How do you cover a surface where aromatic rings, aliphatic side chains and cysteines sit among lysines and acids? A binder has to shield the greasy parts from water without stranding charged groups away from a partner. That was the problem a DUF3795 domain-containing protein from Thermotogae posed for this 94-residue minibinder.

Target sequence: MRAYCGIDCFRCPVYIATVNNDDKLREETAKKWSKEINLEITAKDLVCYGCKSSQTWKMCRDCPFVKCCKGKGLDNCGECDSYPCAEINKFLKNLPEESAFLDQVHKQRFPD

Starting binder: SKKILKEIQELIIEFNINKPESIKKTRKDLSKILKELEEDEEESASSRMKYLIKLIKQLIELLKNGNLDDGDNKILFKMLSMFIYYHSMQIINN

Folding the sequences together gives this model.
């Protein structure tokens, strides 16, 4: 599953642990990020059913792409007739895989 | 402070995960900017700025200690970068 911004949820450990109810992965991820990068989190914090759900990771709560896509009834930014807008371009600059995915969605939605 | 926040946005946009010198430069530049934000007591007292400062600190630690070839750490980097950019924009537009 792809997020509204093109991130692949199937590669996100928070999503994987949530949808598989994998408490071991959730604990390992919390420990890794707490230890390696001093992120103040516990396994309880790592819950995300994807940004298209009502329950996302707390850090994702105010994501502008979620708000915009939900307001327009879009499945992701690639389905927007204005794609790539200034905001998504800035986000995607160093994210070539996500950009390629959204580009392909846009070309498929808006063929000549 | 809006100037400082726009500098943060430019650093995030210009960052190149594939160039080790870009990683080191971005970490150093973010650390300098973080000190400037924290020294502004009036701005650093706001809940929006406190949260942004927390996110920037976490990105700096990821760039310092994390292995960015690790897929989990790449995802965290993308998320932290997006939220820093978004929250800085909310403060600028306030």
């Amino acid at each position: 599953m792809r997020a509204y911004c093109g991130i692949d949820c199937f590669r996100c450990p928070v999503y994987i642990a949530t949808v598989n109810n994998d408490d071991k992965l959730r604990e390992e991820t919390a420990k890794k990020w707490s230890k390696e990068i001093n992120l103040e989190i516990t396994a309880k914090d790592l819950v995300c059913y994807g940004c298209k759900s009502s329950q996302t990771w707390k850090m994702c709560r105010d994501c502008p792409f979620v708000k915009c896509c939900k307001g327009k009834g879009l499945d992701n930014c690639g389905e927007c007739d204005s794609y790539p807008c200034a905001e998504i371009n800035k986000f995607l600059k160093n994210l070539p895989e996500e950009s390629a995915f959204l580009d392909q969605v846009h070309k498929q939605r808006f063929p000549d | 402070s809006k100037k400082i926040l726009k500098e943060i946005q430019e650093l995030i946009i210009e960052f190149n995960i594939n160039k080790p010198e870009s990683i080191k430069k971005t970490r150093k530049d973010l650390s300098k900017i973080l000190k400037e934000l924290e020294e502004d007591e009036e701005e650093s007292a706001s809940s929006r700025m406190k949260y942004l400062i927390k996110l920037i600190k976490q990105l700096i630690e990821l760039l310092k200690n994390g292995n960015l070839d690790d897929g989990d750490n790449k995802i965290l980097f993308k998320m932290l970068s997006m939220f820093i950019y978004y929250h800085s924009m909310q403060i600028i537009n306030n």

Every structure and every change in binding here was predicted, not measured.

The starting binder met the target mainly through helix 4, with further contacts from helix 3, helix 1 and the loops. Each round was made on the best design so far and compared with it. Mutations always refer to the binder.

In round 1, L62F with D70V was predicted to make the binder less potent at binding the target. L62 in helix 3 had rested on target I37, and loop residue D70 had formed a salt bridge with target K32. The variant could not be placed reliably, so either the added bulk or the lost charge could have been responsible. Neither mutation was kept.

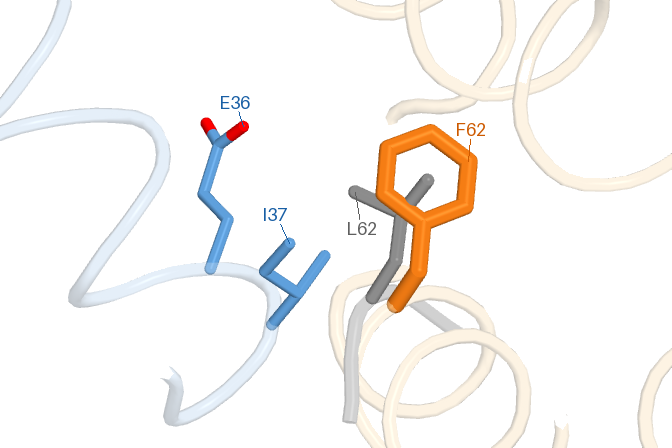
L62F beside target E36 and I37, with the old side chain gray, the new one orange and target residues blue. Dashes in these pictures mark polar contacts in a single prediction; the description keeps to bonds found in a majority of the models.

With Q58V and L76K in round 2, the modelled affinity fell. Binder Q58 had touched target L39, while L76 in helix 4 lay against target W33 and I37. No dependable pose emerged, and the pair was dropped. A charge against those nonpolar groups was plausibly costly, although its effect was not isolated.

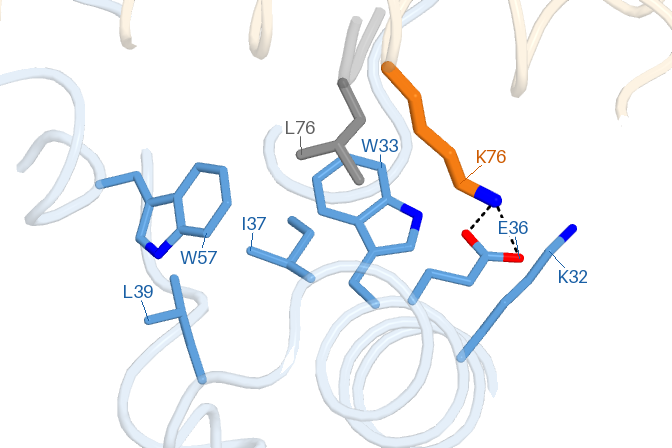
L76K with target K32, W33, E36, I37, L39 and W57.

For L62K with I75V, round 3, the computed result was weaker binding, and both were discarded. The mutations put a charge where the binder had met target I37 and shortened a helix 4 side chain that had covered target R11 and C12. The new arrangement was too uncertain to say which mattered.

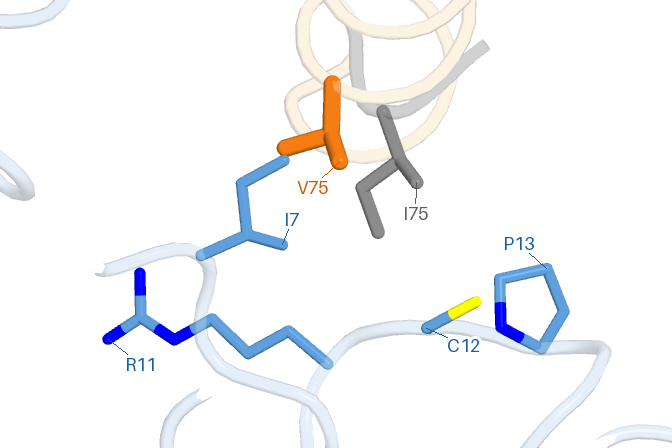
I75V laid onto the earlier pose, near target I7, R11, C12 and P13.

Round 4 combined N73I and M82V, which were predicted to be detrimental. In helix 4, N73 had hydrogen-bonded to target W33 and E36, and M82 had reached target C63, F65 and F91. Isoleucine cannot make those side-chain bonds and valine lacks methionine's reach, but there was no trustworthy pose to check either explanation. The starting design stayed.

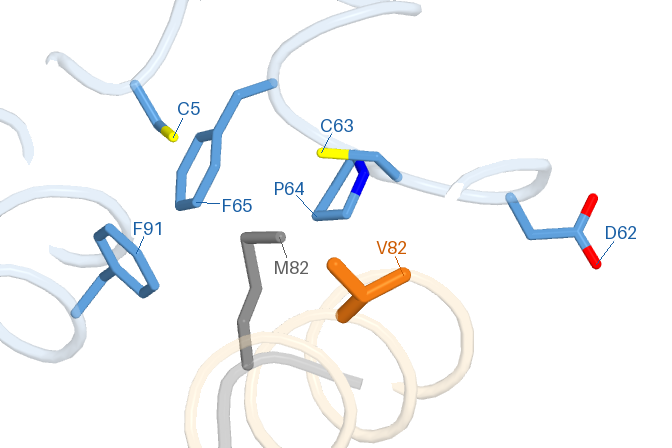
M82V laid onto the earlier pose, near target C63, P64, F65 and F91.

L80F, in round 5, was expected to leave the binder about equally potent. The ring kept this helix 4 position's contact with target M59 and added target I37, while binder L76 lost its hold on that same isoleucine. This may have been more an exchange of packing than a gain, and leucine was retained.

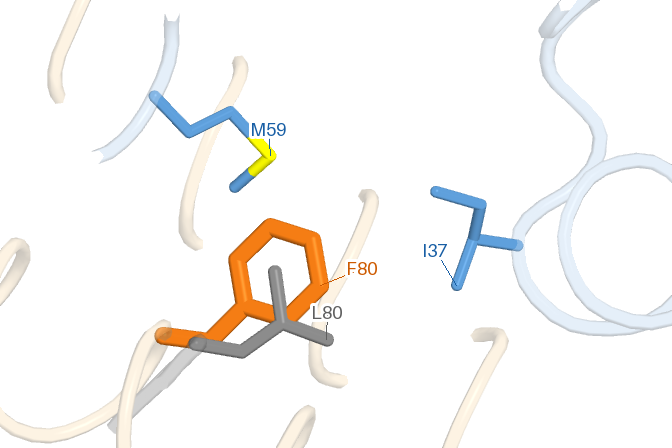
L80F with target I37 and M59.

With K78Y in round 6, the predicted affinity rose sharply. The helix 4 lysine had lain along target L95 and E98, forming a salt bridge with the latter. Tyrosine instead settled against target C5, I7, F91 and L95, and binder loop residue I17 gained packing and a backbone hydrogen bond with target N94. Covering that nonpolar cluster with a broad ring was probably worth more than an ion pair competing with water. This became the best design so far.

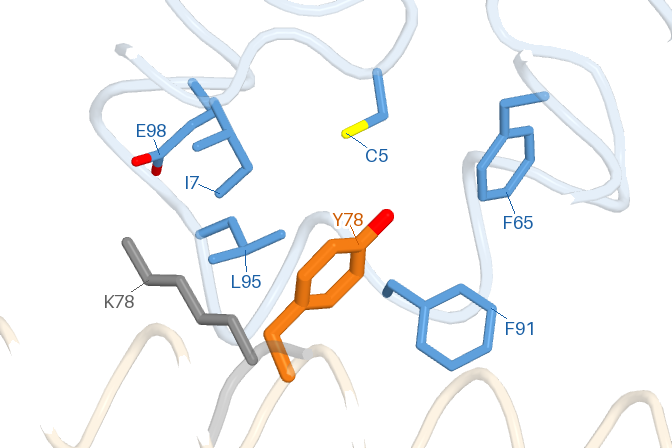
K78Y among target C5, I7, F65, F91, L95 and E98.

The calculation for N16R, round 7, gave much weaker binding, and it was rejected. The binder's loop asparagine had only grazed target N94, whereas arginine hydrogen-bonded to the backbone of target F91 and K93, and through its own backbone to N94. These added contacts do not explain the loss.

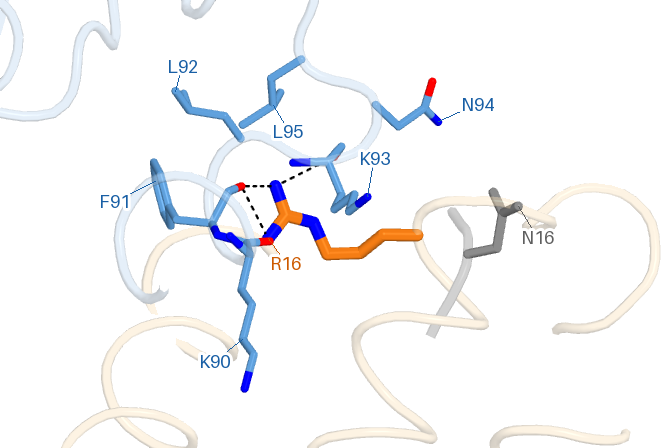
N16R beside the target stretch from K90 to L95.

Applied in round 8, N73D was predicted to be beneficial and was carried forward. Aspartate preserved the hydrogen bond to target W33 but gave up the one to target E36, leaving like charges close together. The nearby positive charge of target K32 may have compensated, though the contacts alone do not account for the improvement.

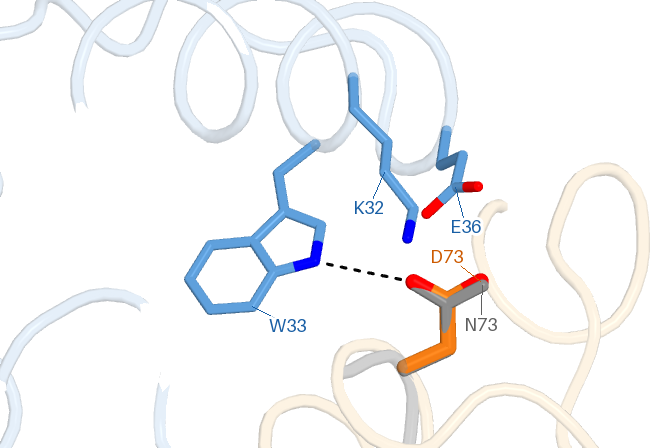
N73D with target K32, W33 and E36.

In round 9, Y85L made the binder less potent in the model. The helix 4 tyrosine had leaned on target K90 and F91, while leucine scarcely reached K90. Binder I17 also lost its contacts with target N94. The ring seemed to support this part of the interface, so it stayed.

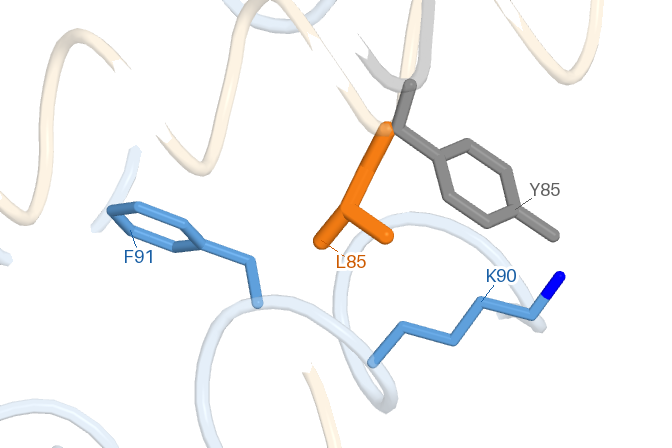
Y85L next to target K90 and F91.

With I13M and L76Q in round 10, the computed affinity fell steeply. I13 in helix 1 had contacted target K90 and made a backbone hydrogen bond to target K93, and binder L76 had covered target W33. The variant had no credible pose and was dropped. As in round 2, a polar replacement for L76 was a suspect, but again it had not been tested alone.

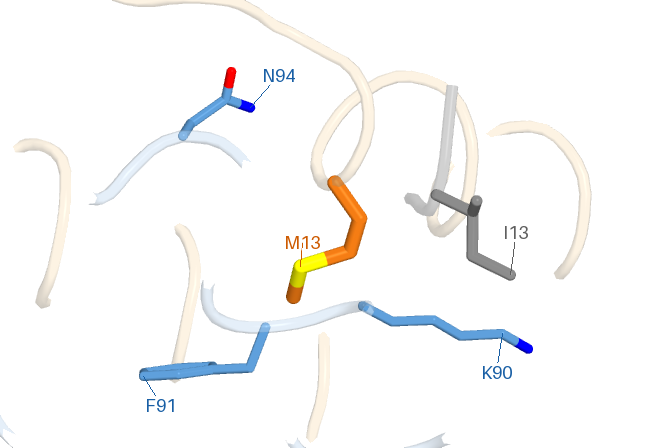
I13M near target K90, F91 and N94.

Round 11 tried the reversal Y78K, for which weaker binding was computed. Lysine recovered the salt bridge to target E98 and touched target I7 and L95, but left C5 and F91. The contacts between binder I17 and target N94 disappeared too. This supported the reading of round 6, and tyrosine remained.

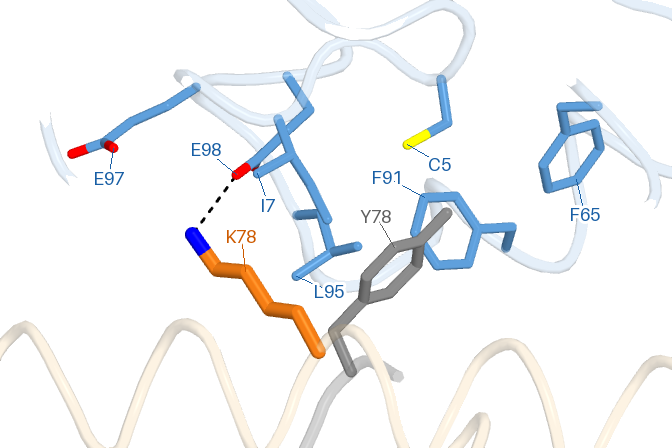
Y78K among target C5, I7, F91, L95 and E98.

Together, D72S and M89D in round 12 were predicted to help binding. Serine in helix 4 still sat against target P13 and W33, and replaced the salt bridge to target K32 with a hydrogen bond, while binder D73 picked up a salt bridge to that lysine. Removing one of two adjacent acids may have eased repulsion. Binder position 89 had no persistent target contact before or after, but an indirect contribution could not be excluded. Both mutations joined the best design so far.

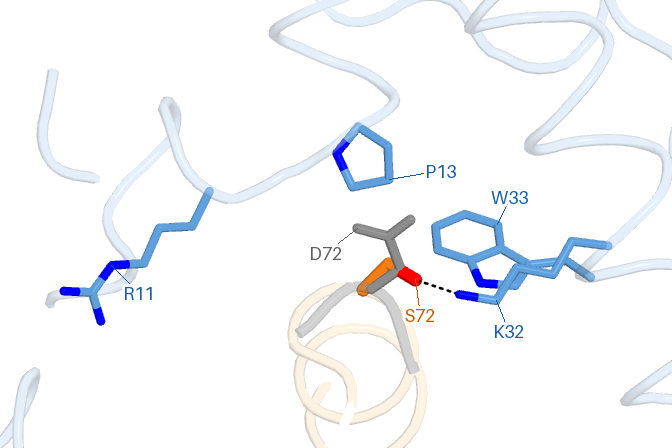
D72S with target R11, P13, K32 and W33.

Y86M, round 13, was expected to render the binder less potent and was set aside. The helix 4 tyrosine had rested on target P64, and methionine touched both that proline and target D62. Aromatic rings often stack well on proline, which may be why a flexible chain did worse despite its wider contact.

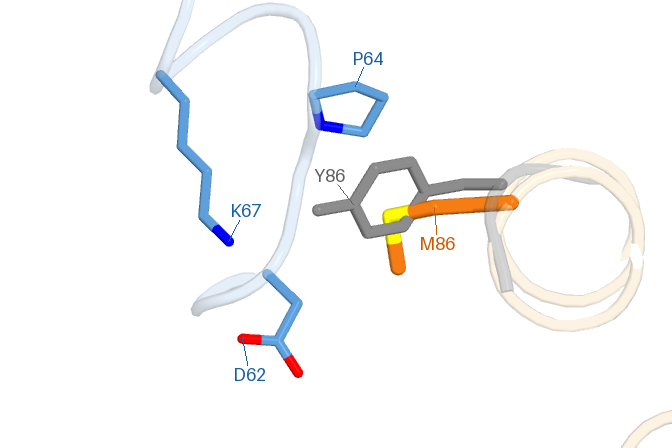
Y86M near target D62, P64 and K67.

With I17A and L62V in round 14, the predicted affinity dropped a long way, and neither was kept. Alanine maintained the contacts with target N94. Valine still touched target I37 but lost the main-chain hydrogen bond with target E36. Packing also vanished between binder F15 and target N94, and between binder E61 and target N38. The smaller side chains may have loosened both regions.

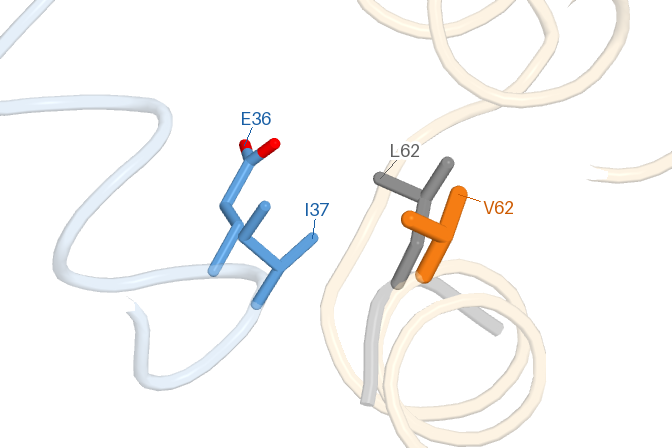
L62V beside target E36 and I37.

For M82F in round 15, the model gave far weaker binding, so methionine stayed. Both side chains contacted target P64, F65 and F91. Elsewhere, though, binder I13 shifted its packing from target K90 to K93, and target N94 lost its packing with binder F15 and its hydrogen bond with binder I17. The rigid ring perhaps fitted only at its neighbours' expense.

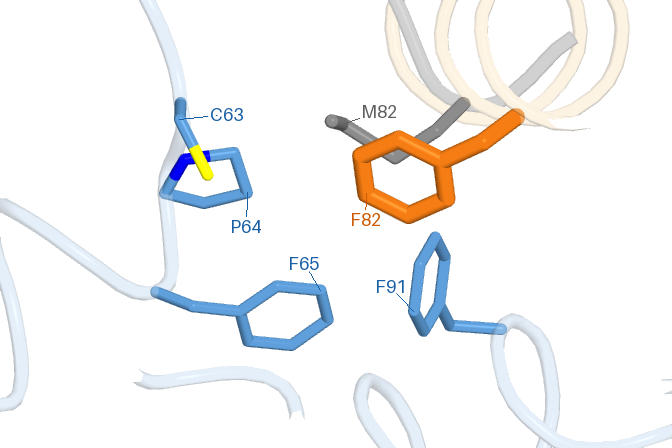
M82F against target C63, P64, F65 and F91.

Round 16 applied F15P and S81A, a pair predicted to be strongly detrimental. Binder F15 had made backbone hydrogen bonds to target K93 and N94, while proline made no lasting contact. The binder took a different pose, with position 81 moving from the edge of target F91 onto target W33. Proline's missing amide hydrogen and restricted backbone offered a likely cause, although S81A could have contributed. Both were rejected.

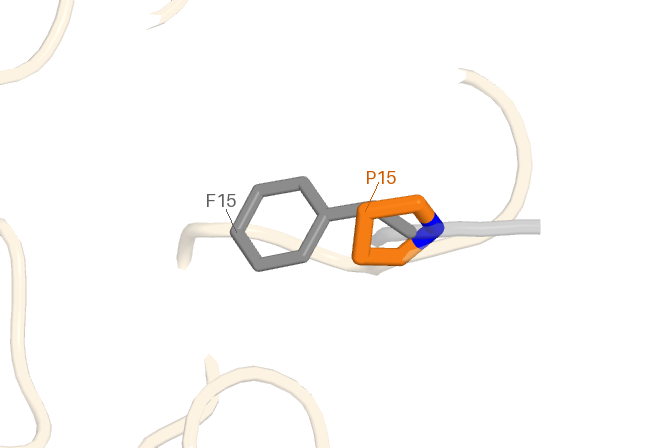
F15P, with the old binder laid onto the new pose.

In round 17, E61S with M79L was predicted to make the binder more potent, and both were adopted. In helix 3, serine kept the contact with target I37, gave up target N38 and hydrogen-bonded to the backbone of target E36, while binder L62 slipped off I37. In helix 4, methionine had touched only target C60, whereas leucine also met W57 and M59. The gain could have come from the hydrogen bond, the broader packing or both.

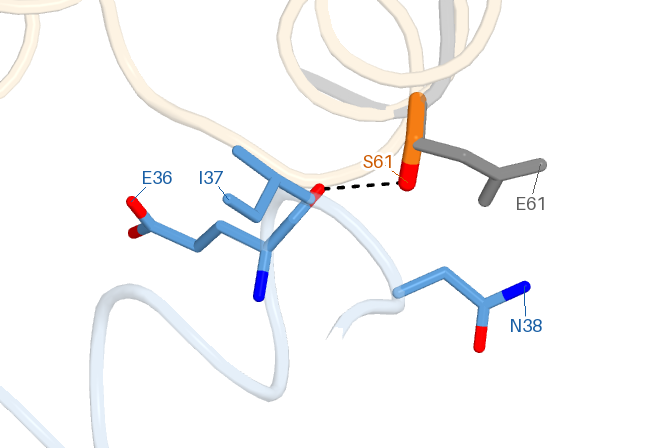
E61S with target E36, I37 and N38.

With F83W in round 18, the modelled affinity stayed about where it was. The helix 4 phenylalanine had covered target C60, D62 and C63. Tryptophan traded C60 for P64 and hydrogen-bonded to the backbone of target M59. Either ring apparently suited this surface, and phenylalanine was kept.

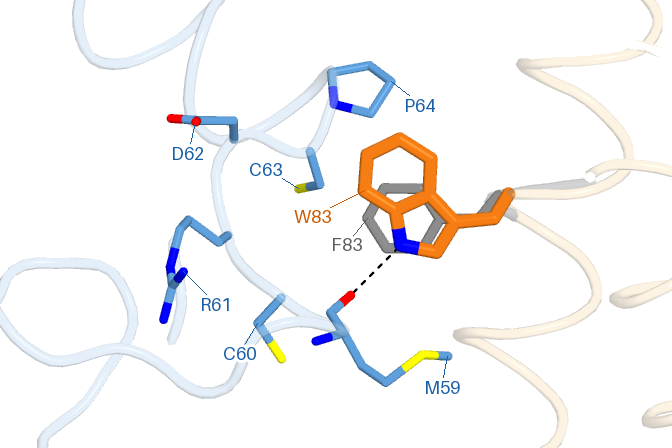
F83W along the target stretch from M59 to P64.

The prediction for Y85R, round 19, was much weaker binding, and it was discarded. Arginine stayed against target K90 and hydrogen-bonded to its backbone, but lost target F91. The hold of binder F15 and I17 on target N94 diminished, and binder Y78 left target C5. As with leucine, losing the ring's contact with F91 probably hurt, and a positive charge beside a lysine may have added to the cost.

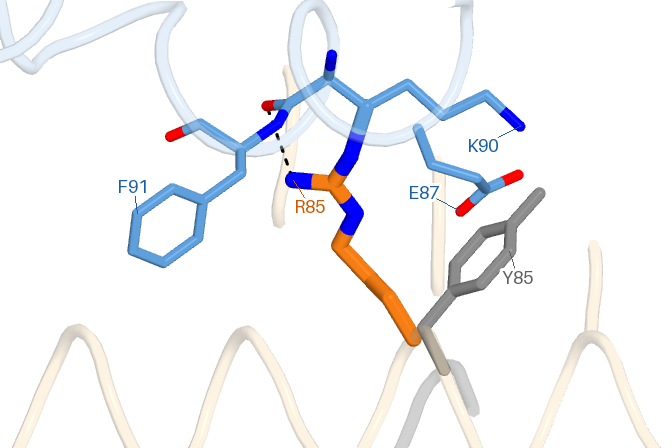
Y85R near target E87, K90 and F91.

The best design overall came from round 17 and was predicted to bind far better than the start. It carried E61S, D72S, N73D, K78Y, M79L and M89D.

Final binder: SKKILKEIQELIIEFNINKPESIKKTRKDLSKILKELEEDEEESASSRMKYLIKLIKQLISLLKNGNLDDGSDKILFYLLSMFIYYHSDQIINN

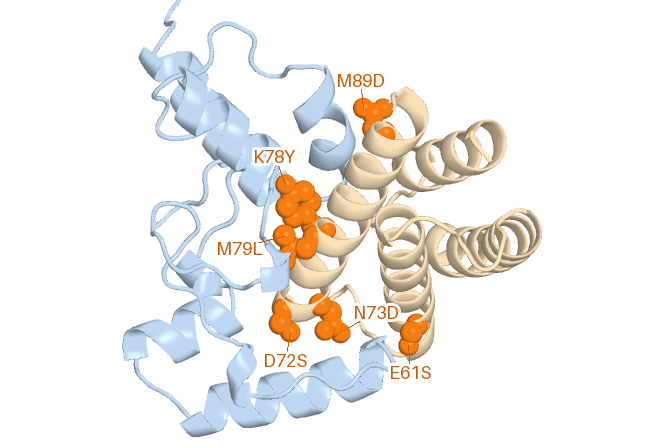
The final complex, with the target pale blue, the binder pale orange and side chains that differ from the start as orange spheres.

For this target, the predictions favored a binder whose helix 4 presented a largely nonpolar face with well-placed rings. The clearest case was tyrosine at 78, against target C5, I7, F91 and L95. Tyrosines were also preferred at binder 85, by target K90 and F91, and at 86, on target P64. Binder position 82 did best with flexible methionine, whereas 80 accepted leucine or phenylalanine and 83 accepted phenylalanine or tryptophan.

Around target K32, W33 and E36, the predictions favored short polar side chains on the binder: aspartate at 73 and, on the evidence of paired mutations only, serines at 72 and 61. Support for leucines at binder 62, 76 and 79 likewise came from pairs. The changes to avoid were lysine at 78, leucine or arginine at 85, methionine at 86, phenylalanine at 82 and probably polar residues at 76. The binder loop from 15 to 17, whose backbone held target N94, was best left alone, since every variant that altered it was predicted to bind far more weakly.